# Nanobody design against a Marsarchaeota transcription elongation factor

The target is a transcription elongation factor from Candidatus Marsarchaeota, possibly a single domain of it.

Target sequence: MGWIIGMGGRRRKRKIVLKTKRTPPKVFRCPICEGFPLRLDVEKDGAVTAKCAYCGLTKSFSVAAGSEPIDAYYALLSMLGGENLG

Starting nanobody, numbered sequentially rather than by an antibody scheme: DVQLVESGGGLVHPGGSLRLSCAASGRTDSIDIMGWFRQAPGKDREFVAAILFKKGDPYYADSVQGRFTISRDNDKNSVYLQMNSLKPEDTAVYYCAAIVIILRGNSARLTYYWGRGTQVTVSS

Folding the sequences together gives this model.
């Protein structure tokens, strides 16, 4: 089965698009290792703890009080180097 | 697009060492994360190590922590994986990955790029 020789040999890229306004996901994959699920503990006051058991990602940060998990995930991506391109 | 080319694989005895290299070309200025995944025959792809390309923070799977070291050279758009104390369980095709993160208003896009892989075989 030459078709199944490896993920890199058949698919060169994969895109994941997330939005915060529609039916946003409540469970996420780790952007570092693709491990599932990424733990995002978002408290009422906006305190966030992000942890991935598979690669050791651990970040603590704050978002606006009452923020949804998708908003915390977005903030995490910004901390990892994501650039806002308008 | 981003193209990734791995090198440095080979055959080594248990306890030996290898150094993998991955060079990125194309639209490399937007790369946020680079790293390594591996796939052994009959198994799913698994994470090995990654590094925040601009900040340098490394991350490792538990199975390689303390034995493997990821590093980067931003001038050459390259990452390296120093693999020490190799075990037969490390035998796999090792794939380089690059991740581009784009934030746009209330949305995010993650694009994952993959190389063709390089074989690492650890055998007596």
């Amino acid at each position: 089965m030459g078709w199944i020789i490896g993920m890199g040999g058949r698919r060169r890229k994969r895109k994941i698009v997330l939005k915060t306004k529609r039916t946003p996901p409540k469970v996420f994959r780790c952007p570092i290792c693709e491990g599932f699920p990424l733990r995002l503990d978002v408290e009422k006051d906006g305190a966030v703890t992000a942890k991935c058991a598979y690669c050791g990602l651990t970040k603590s940060f704050s978002v606006a009080a009452g923020s949804e998990p998708i908003d915390a995930y977005y903030a995490l991506l910004s901390m990892l180097g994501g650039e806002n391109l308008g | 697009d981003v193209q990734l080319v791995e090198s440095g694989g080979g055959l080594v005895h248990p306890g030996g060492s290898l150094r993998l290299s991955c060079a990125a070309s194309g639209r490399t200025d937007s790369i946020d994360i680079m790293g390594w995944f591996r796939q052994a025959p009959g198994k799913d792809r698994e994470f090995v190590a990654a590094i925040l390309f601009k900040k340098g923070d490394p991350y490792y799977a538990d199975s390689v922590q303390g034995r493997f070291t990821i590093s980067r050279d931003n001038d050459k758009n390259s990452v390296y994986l120093q693999m020490n104390s190799l075990k037969p369980e490390d035998t796999a095709v090792y794939y380089c990955a690059a991740i581009v993160i784009i934030l746009r208003g209330n949305s995010a896009r993650l694009t994952y790029y993959w190389g063709r892989g390089t074989q690492v075989t650890v055998s007596s």

Nothing here has been measured, and every structure and every effect on binding is a model's prediction.

Candidate 1 swaps A to L at position 50 in the binder's CDR2, and L to Q at 103 and A to L at 108 in CDR3. A50 grazes target I32, L103 lies against target Y74, L77, S78 and G82 to N84, and A108 pairs its backbone with target L18. With these swaps, the binder is predicted to hold the target far more loosely. No reliable pose emerges. Crowding at the alanine sites or a polar group on a hydrophobic patch could be responsible.

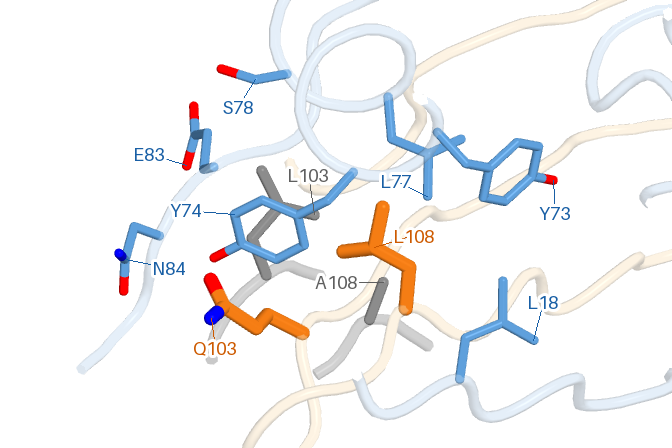
L103Q and A108L laid onto the earlier pose near target L18, Y74 and L77, with old side chains gray, new ones orange and target residues blue. Throughout, dashed lines are the polar contacts of just the one model drawn; some don't hold up in repeat predictions, and the text doesn't count them.

Candidate 2 swaps L to Q at position 52 in CDR2, and N to G at 106 and S to Y at 107 in CDR3. L52 rests on target L80, N106 hydrogen-bonds with target T20, and S107 touches target K19. When these swaps enter the incumbent, still the starting design, predicted binding is greatly weakened. The model cannot place the binder with confidence. Losing a hydrophobic partner for L80 or loosening the loop with glycine might explain it.

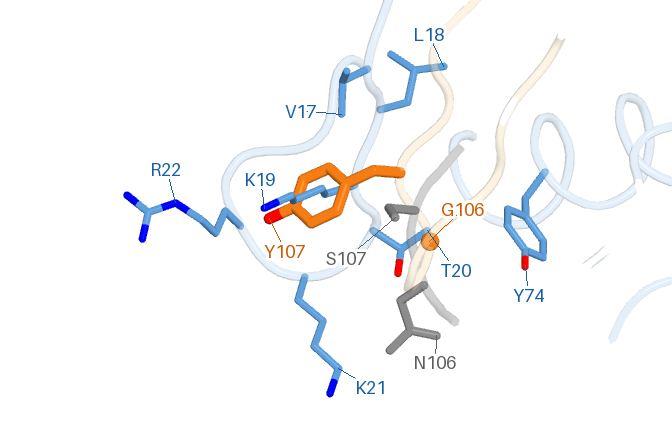
N106G and S107Y laid onto the earlier pose near target L18, K19 and T20.

Candidate 3 swaps S to G at position 107, beside target K19, and L to Y at 110. L110 pairs its backbone with target I16 and fits against target P31 and L77. The short version: likely worse binding. The pose shifts, G107 only brushes target Y74, and Y110 keeps P31 but loses I16 and L77. The salt bridge from binder R45 to target E34 also goes. Tyrosine may be too bulky here, though the glycine could contribute.

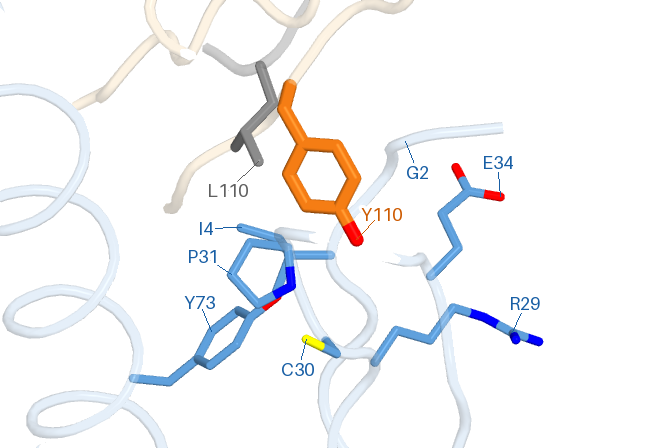
L110Y near target P31, E34 and Y73.

Candidate 4 swaps I to K at position 102 and Y to W at 112, both in CDR3. I102 contacts target L85. Y112 pairs its backbone with target R14, hydrogen-bonds to the backbone of target P31 and lies against target E34. The double swap severely compromises predicted affinity, and no dependable pose results. Either a charge beside L85 or an oversized ring at 112 could be the cause.

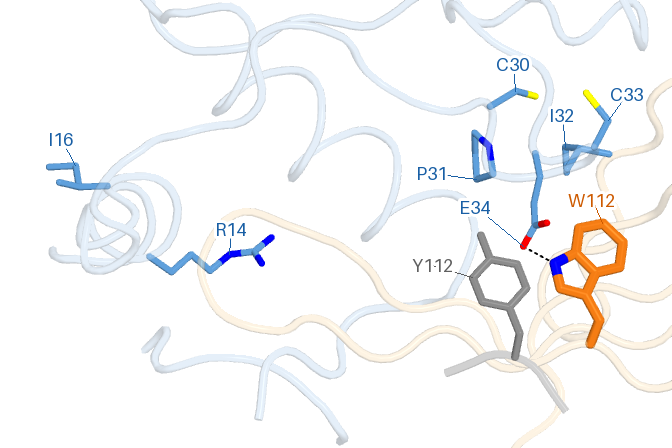
Y112W near target R14, P31 and E34.

Candidate 5 swaps L to V at position 103, R to K at 104 and G to P at 105. L103 reaches from target Y74 to N84, with backbone bonds to target E83 and L85. R104 skims Y74 and the target's tail, and the G105 backbone bonds to Y74. The modelled verdict is beneficial, and all three swaps enter the incumbent. V103 keeps only Y74 and L77, K104 has no lasting contact, and P105 grazes Y74, whose hydrogen bond passes to binder N106. The reduced contacts do not explain the gain, though valine and proline may stiffen the loop in a useful shape.

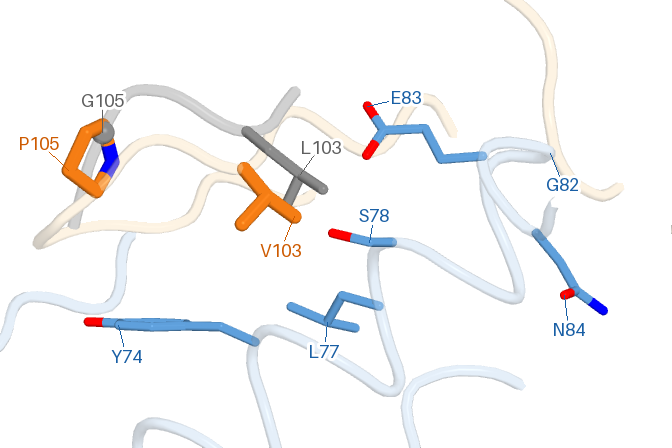
L103V and G105P near target Y74, L77 and S78.

Candidate 6 swaps A to P at position 108, where the alanine pairs with the backbone of target L18 and touches target Y74. There is reason to expect that this makes binding much weaker. P108 contacts target Y74 and L77, but the L18 pairing disappears and the pose shifts. Binder N106 and S107 also lose their backbone bond to target T20 and contact with target K19, respectively. Proline has no backbone NH to donate, which probably disrupts this strand pairing.

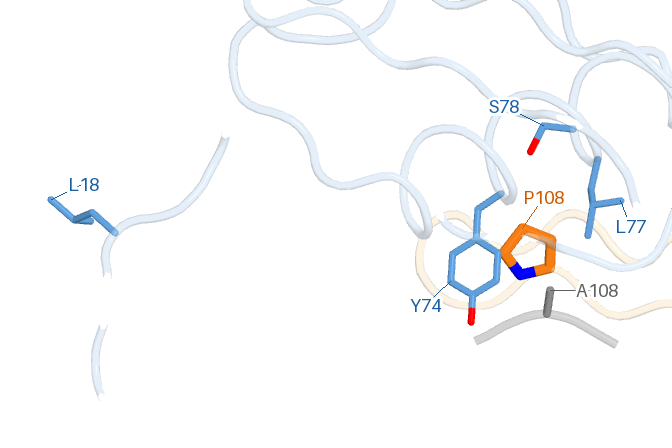
A108P near target L18, Y74 and L77.

Candidate 7 swaps I to M at position 33 in CDR1 and A to Y at 108. I33 lightly touches target P31 and I32, and A108 meets target L18 and Y74. This binder is predicted to grip the target far more loosely. M33 settles on I32 and Y108 spreads over target Y73, Y74 and L77, but the pose moves and the backbone bonds to target L18 and T20 vanish. Position 108 may have little room, although the methionine is not tested alone.

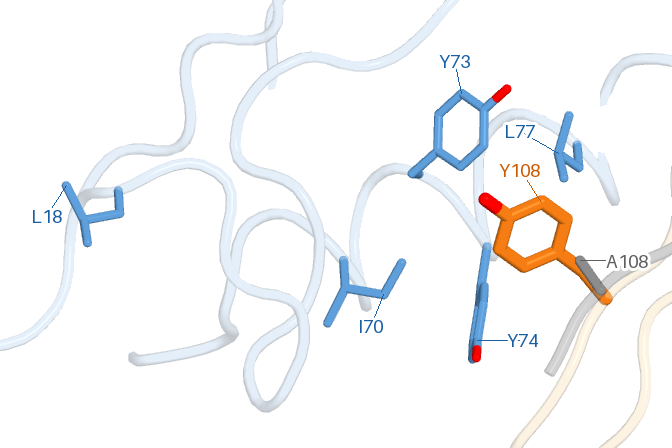
A108Y near target L18, Y73, Y74 and L77.

Candidate 8 swaps Y to S at position 59 in CDR2, where the ring covers target I32, C55, G56 and L57. When serine is introduced into the incumbent, predicted binding is sharply weakened, and the model finds no convincing pose. Serine keeps a hydroxyl but cannot cover this largely hydrophobic patch, so the ring is probably what matters.

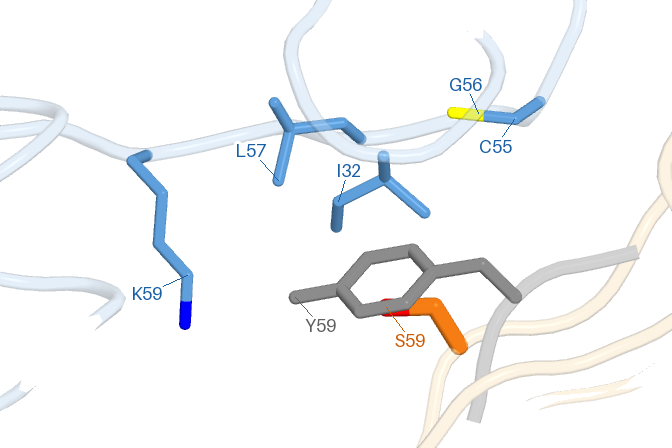
Y59S near target I32, C55, G56 and L57.

Candidate 9 swaps K to Y at position 55 in CDR2 and P to A at 105. K55 has no persistent target contact, and P105 just reaches target Y74. In short: likely much worse binding. Y55 grazes target M79 and L80, A105 has no regular partner, and the pose shifts, costing CDR3 its T20 backbone bond and K19 contact on the target. Such light original contacts explain little, but the proline may have been supporting the loop.

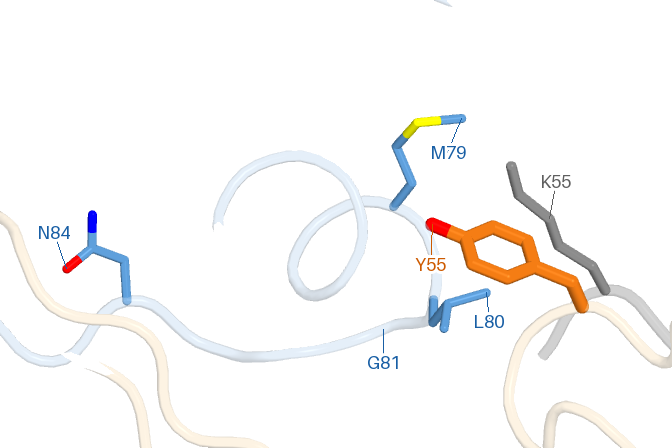
K55Y near target M79 and L80.

Candidate 10 swaps S to N at position 107 and Y to H at 112. S107 touches target K19, while Y112 meets target R14, I16, P31 and E34. The pair leaves predicted affinity about where it was, and the incumbent stays. In a shifted pose, N107 brushes target Y74, and H112 keeps only E34, now with a hydrogen bond. That bond may offset the lost contacts.

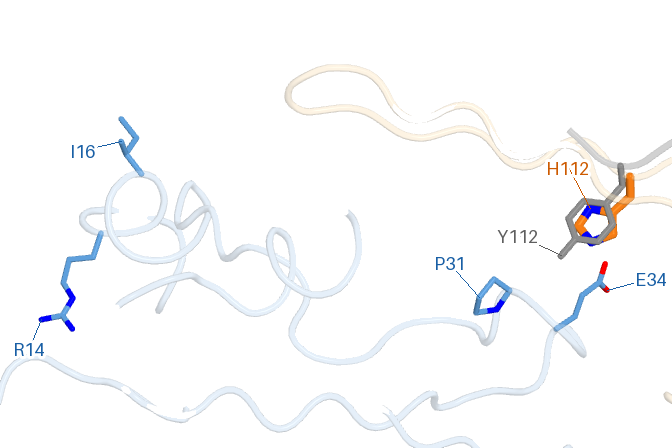
Y112H near target R14, I16, P31 and E34.

Candidate 11 swaps Y to R at position 112 alone. The tyrosine bonds to the backbones of target R14 and P31 and lies against target I16 and E34. The computed verdict is beneficial, and R112 joins the incumbent. Arginine keeps the P31 bond and adds a salt bridge to E34. That charge pairing appears to outweigh several losses, including the I16 contact and the backbone pairings with R14 and target T20.

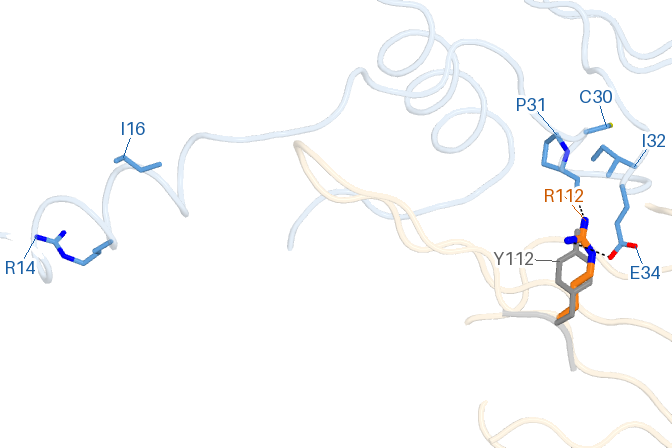
Y112R near target R14, P31 and E34.

Candidate 12 swaps I to M at position 101, A to S at 108 and L to K at 110, all in CDR3. The old residues contact target L77, Y74 and P31, respectively. Weaker binding is to be expected. M101 extends to target L80, G81 and G82, and S108 keeps Y74, but K110 only skims P31 and target Y73. Binder R112 loses its bond to P31. A charge on this hydrophobic spot is a plausible cause, though it is not isolated.

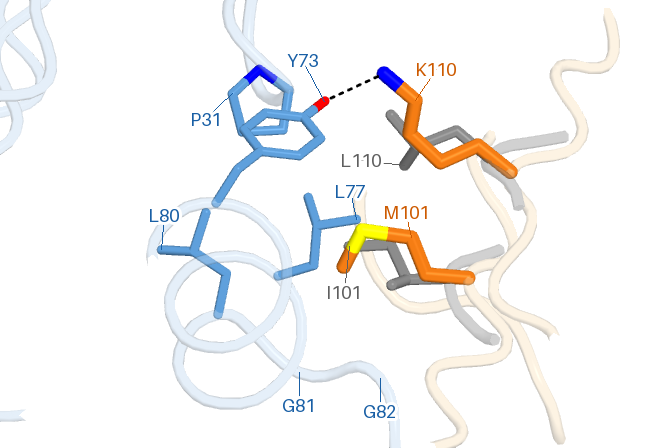
I101M and L110K near target P31, Y73, L77 and L80.

Candidate 13 swaps D to N at position 32 in CDR1, F to I at 53 in CDR2 and V to L at 103. D32 touches target G81, F53 has no consistent partner, and V103 touches target L77. This binder is predicted to bind much like the incumbent, which stays. N32 keeps G81, I53 remains uninvolved, and L103 adds target S78. Either aliphatic residue seems to serve at 103, so valine alone may not account for candidate 5.

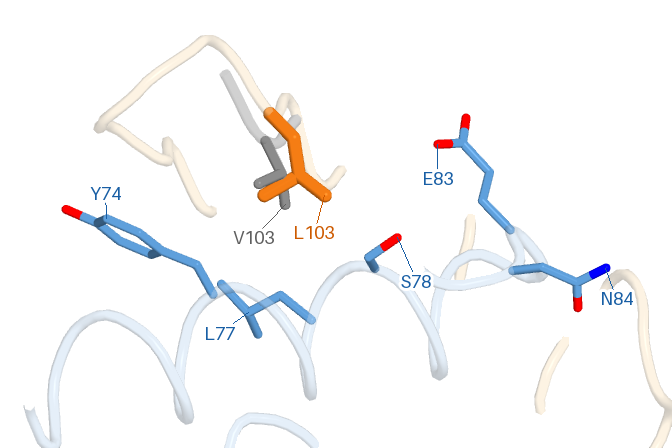
V103L near target Y74, L77 and S78.

Candidate 14 swaps D to Y at position 32, Y to S at 59 and I to R at 101. D32 meets target G81, Y59 covers the patch around target I32 and L57, and I101 rests on target L77. With these swaps in the incumbent, predicted binding is greatly weakened, and no trustworthy pose remains. Serine at 59 did as much by itself in candidate 8, so little can be concluded about the other two.

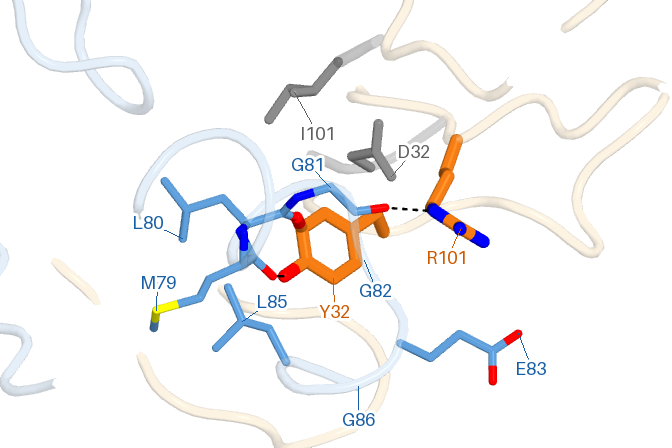
D32Y and I101R near target L80, G81 and G82.

Candidate 15 swaps K to S at position 54 in CDR2 and S to Y at 107. In the incumbent, K54 has no stable contact and S107 only grazes target Y74. The short version: likely no change, so neither swap is kept. S54 brushes target L80 and G82, Y107 still grazes Y74, and binder K55 loses a hydrogen bond to the backbone of target M79. Both swapped positions seem peripheral in this pose.

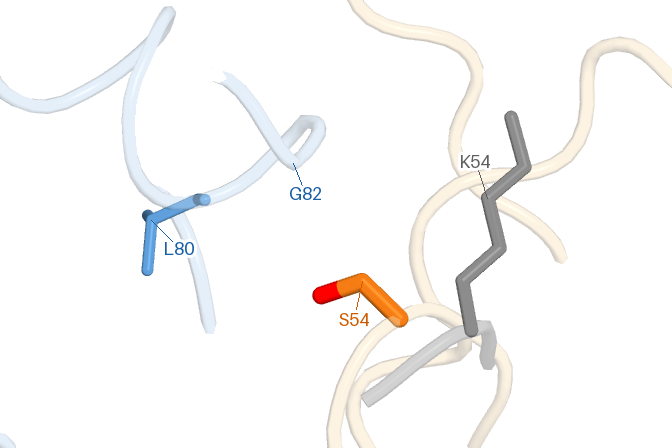
K54S near target L80 and G82.

Candidate 16 swaps D to S at position 29 in CDR1, a residue with no sustained target contact. The swap spares predicted affinity and is not carried forward. Serine makes no regular contact either, so the lost charge presumably lies too far from the interface to matter.

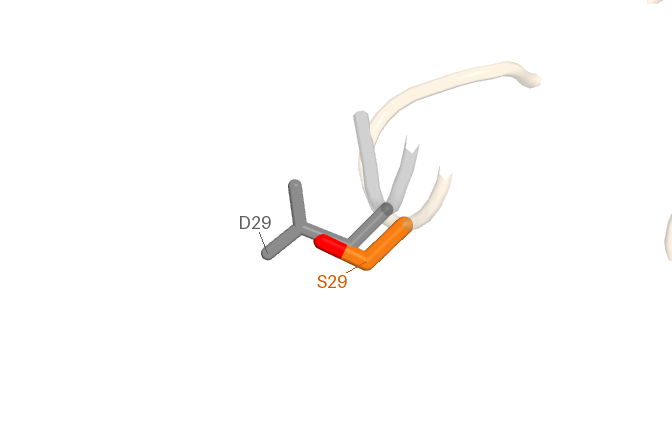
D29S, with no target residue close enough to draw.

Candidate 17 swaps Y to F at position 59 and I to L at 99 in CDR3. Y59 covers target I32, C55, G56 and L57, while I99 lightly touches target P31 and I32. The modelled verdict is beneficial, and both swaps enter the incumbent. F59 keeps I32 and L57, and L99 sits more firmly on P31. As the pose shifts, binder D1, V103 and N106 regain a salt bridge to target K13, contact with target Y74 and backbone pairing with target T20, respectively. The hydroxyl at 59 appears dispensable, but either swap could supply the gain.

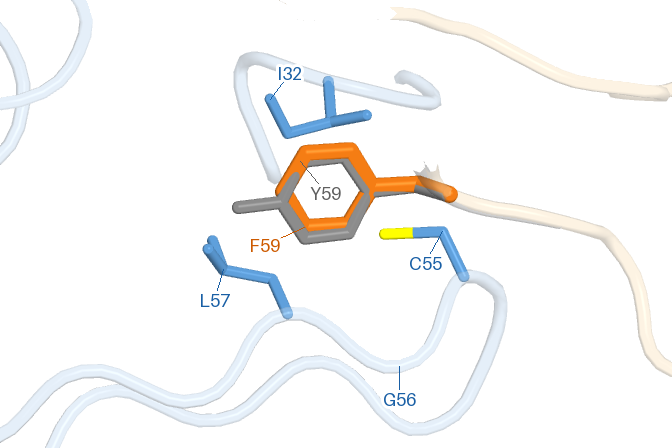
Y59F near target I32, C55, G56 and L57, with the old binder laid onto the new pose.

Candidate 18 swaps R to D at position 112. Here the arginine bonds to the backbones of target R14 and P31 and forms a salt bridge with target E34. There is reason to expect far weaker binding. D112 loses all of these and touches target W3 in a displaced pose. Binder F37, L99 and W114 lose their hold on target C33, P31 and R12, respectively. The short, acidic side chain probably cannot reach P31 and is repelled by E34.

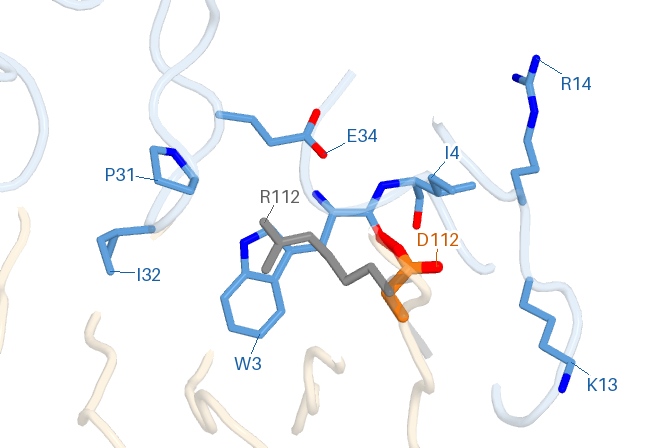
R112D near target W3, R14, P31 and E34.

The best design overall is candidate 17, with a confidently modelled interface and far better predicted binding than the start. It carries Y to F at position 59, I to L at 99, L to V at 103, R to K at 104, G to P at 105 and Y to R at 112.

Final sequence: DVQLVESGGGLVHPGGSLRLSCAASGRTDSIDIMGWFRQAPGKDREFVAAILFKKGDPFYADSVQGRFTISRDNDKNSVYLQMNSLKPEDTAVYYCAALVIIVKPNSARLTRYWGRGTQVTVSS

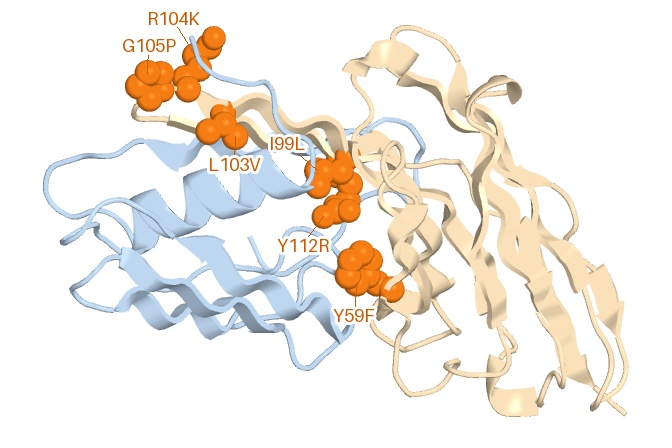
The final complex, with the target pale blue, the binder pale orange and side chains that differ from the start shown as orange spheres.

The predictions favor a binder whose CDR3 runs along the target's strand, with binder positions 106, 108, 110, 112 and 114 pairing backbones with target T20, L18, I16, R14 and R12. They favor a small residue with a free NH at 108, and a long, positive side chain at 112 to meet target E34 and the P31 backbone. Proline at 105 may help hold the loop.

They also favor hydrophobic cover on two surfaces. An aromatic ring at binder position 59, together with framework F37 and F47, covers target I32, C33, C55 and L57. Aliphatic side chains at binder positions 52, 99, 101, 103 and 110 meet target P31 and the helix face of Y74, L77 and L80. Binder positions 29, 32, 53, 54 and 107 appear to tolerate some change.

The clearest swaps to avoid, each predicted to be very damaging alone, are serine at 59, proline at 108 and aspartate at 112. Bulky residues at 108 and tyrosine or lysine at 110 also look unfavorable, though they appear only alongside other swaps.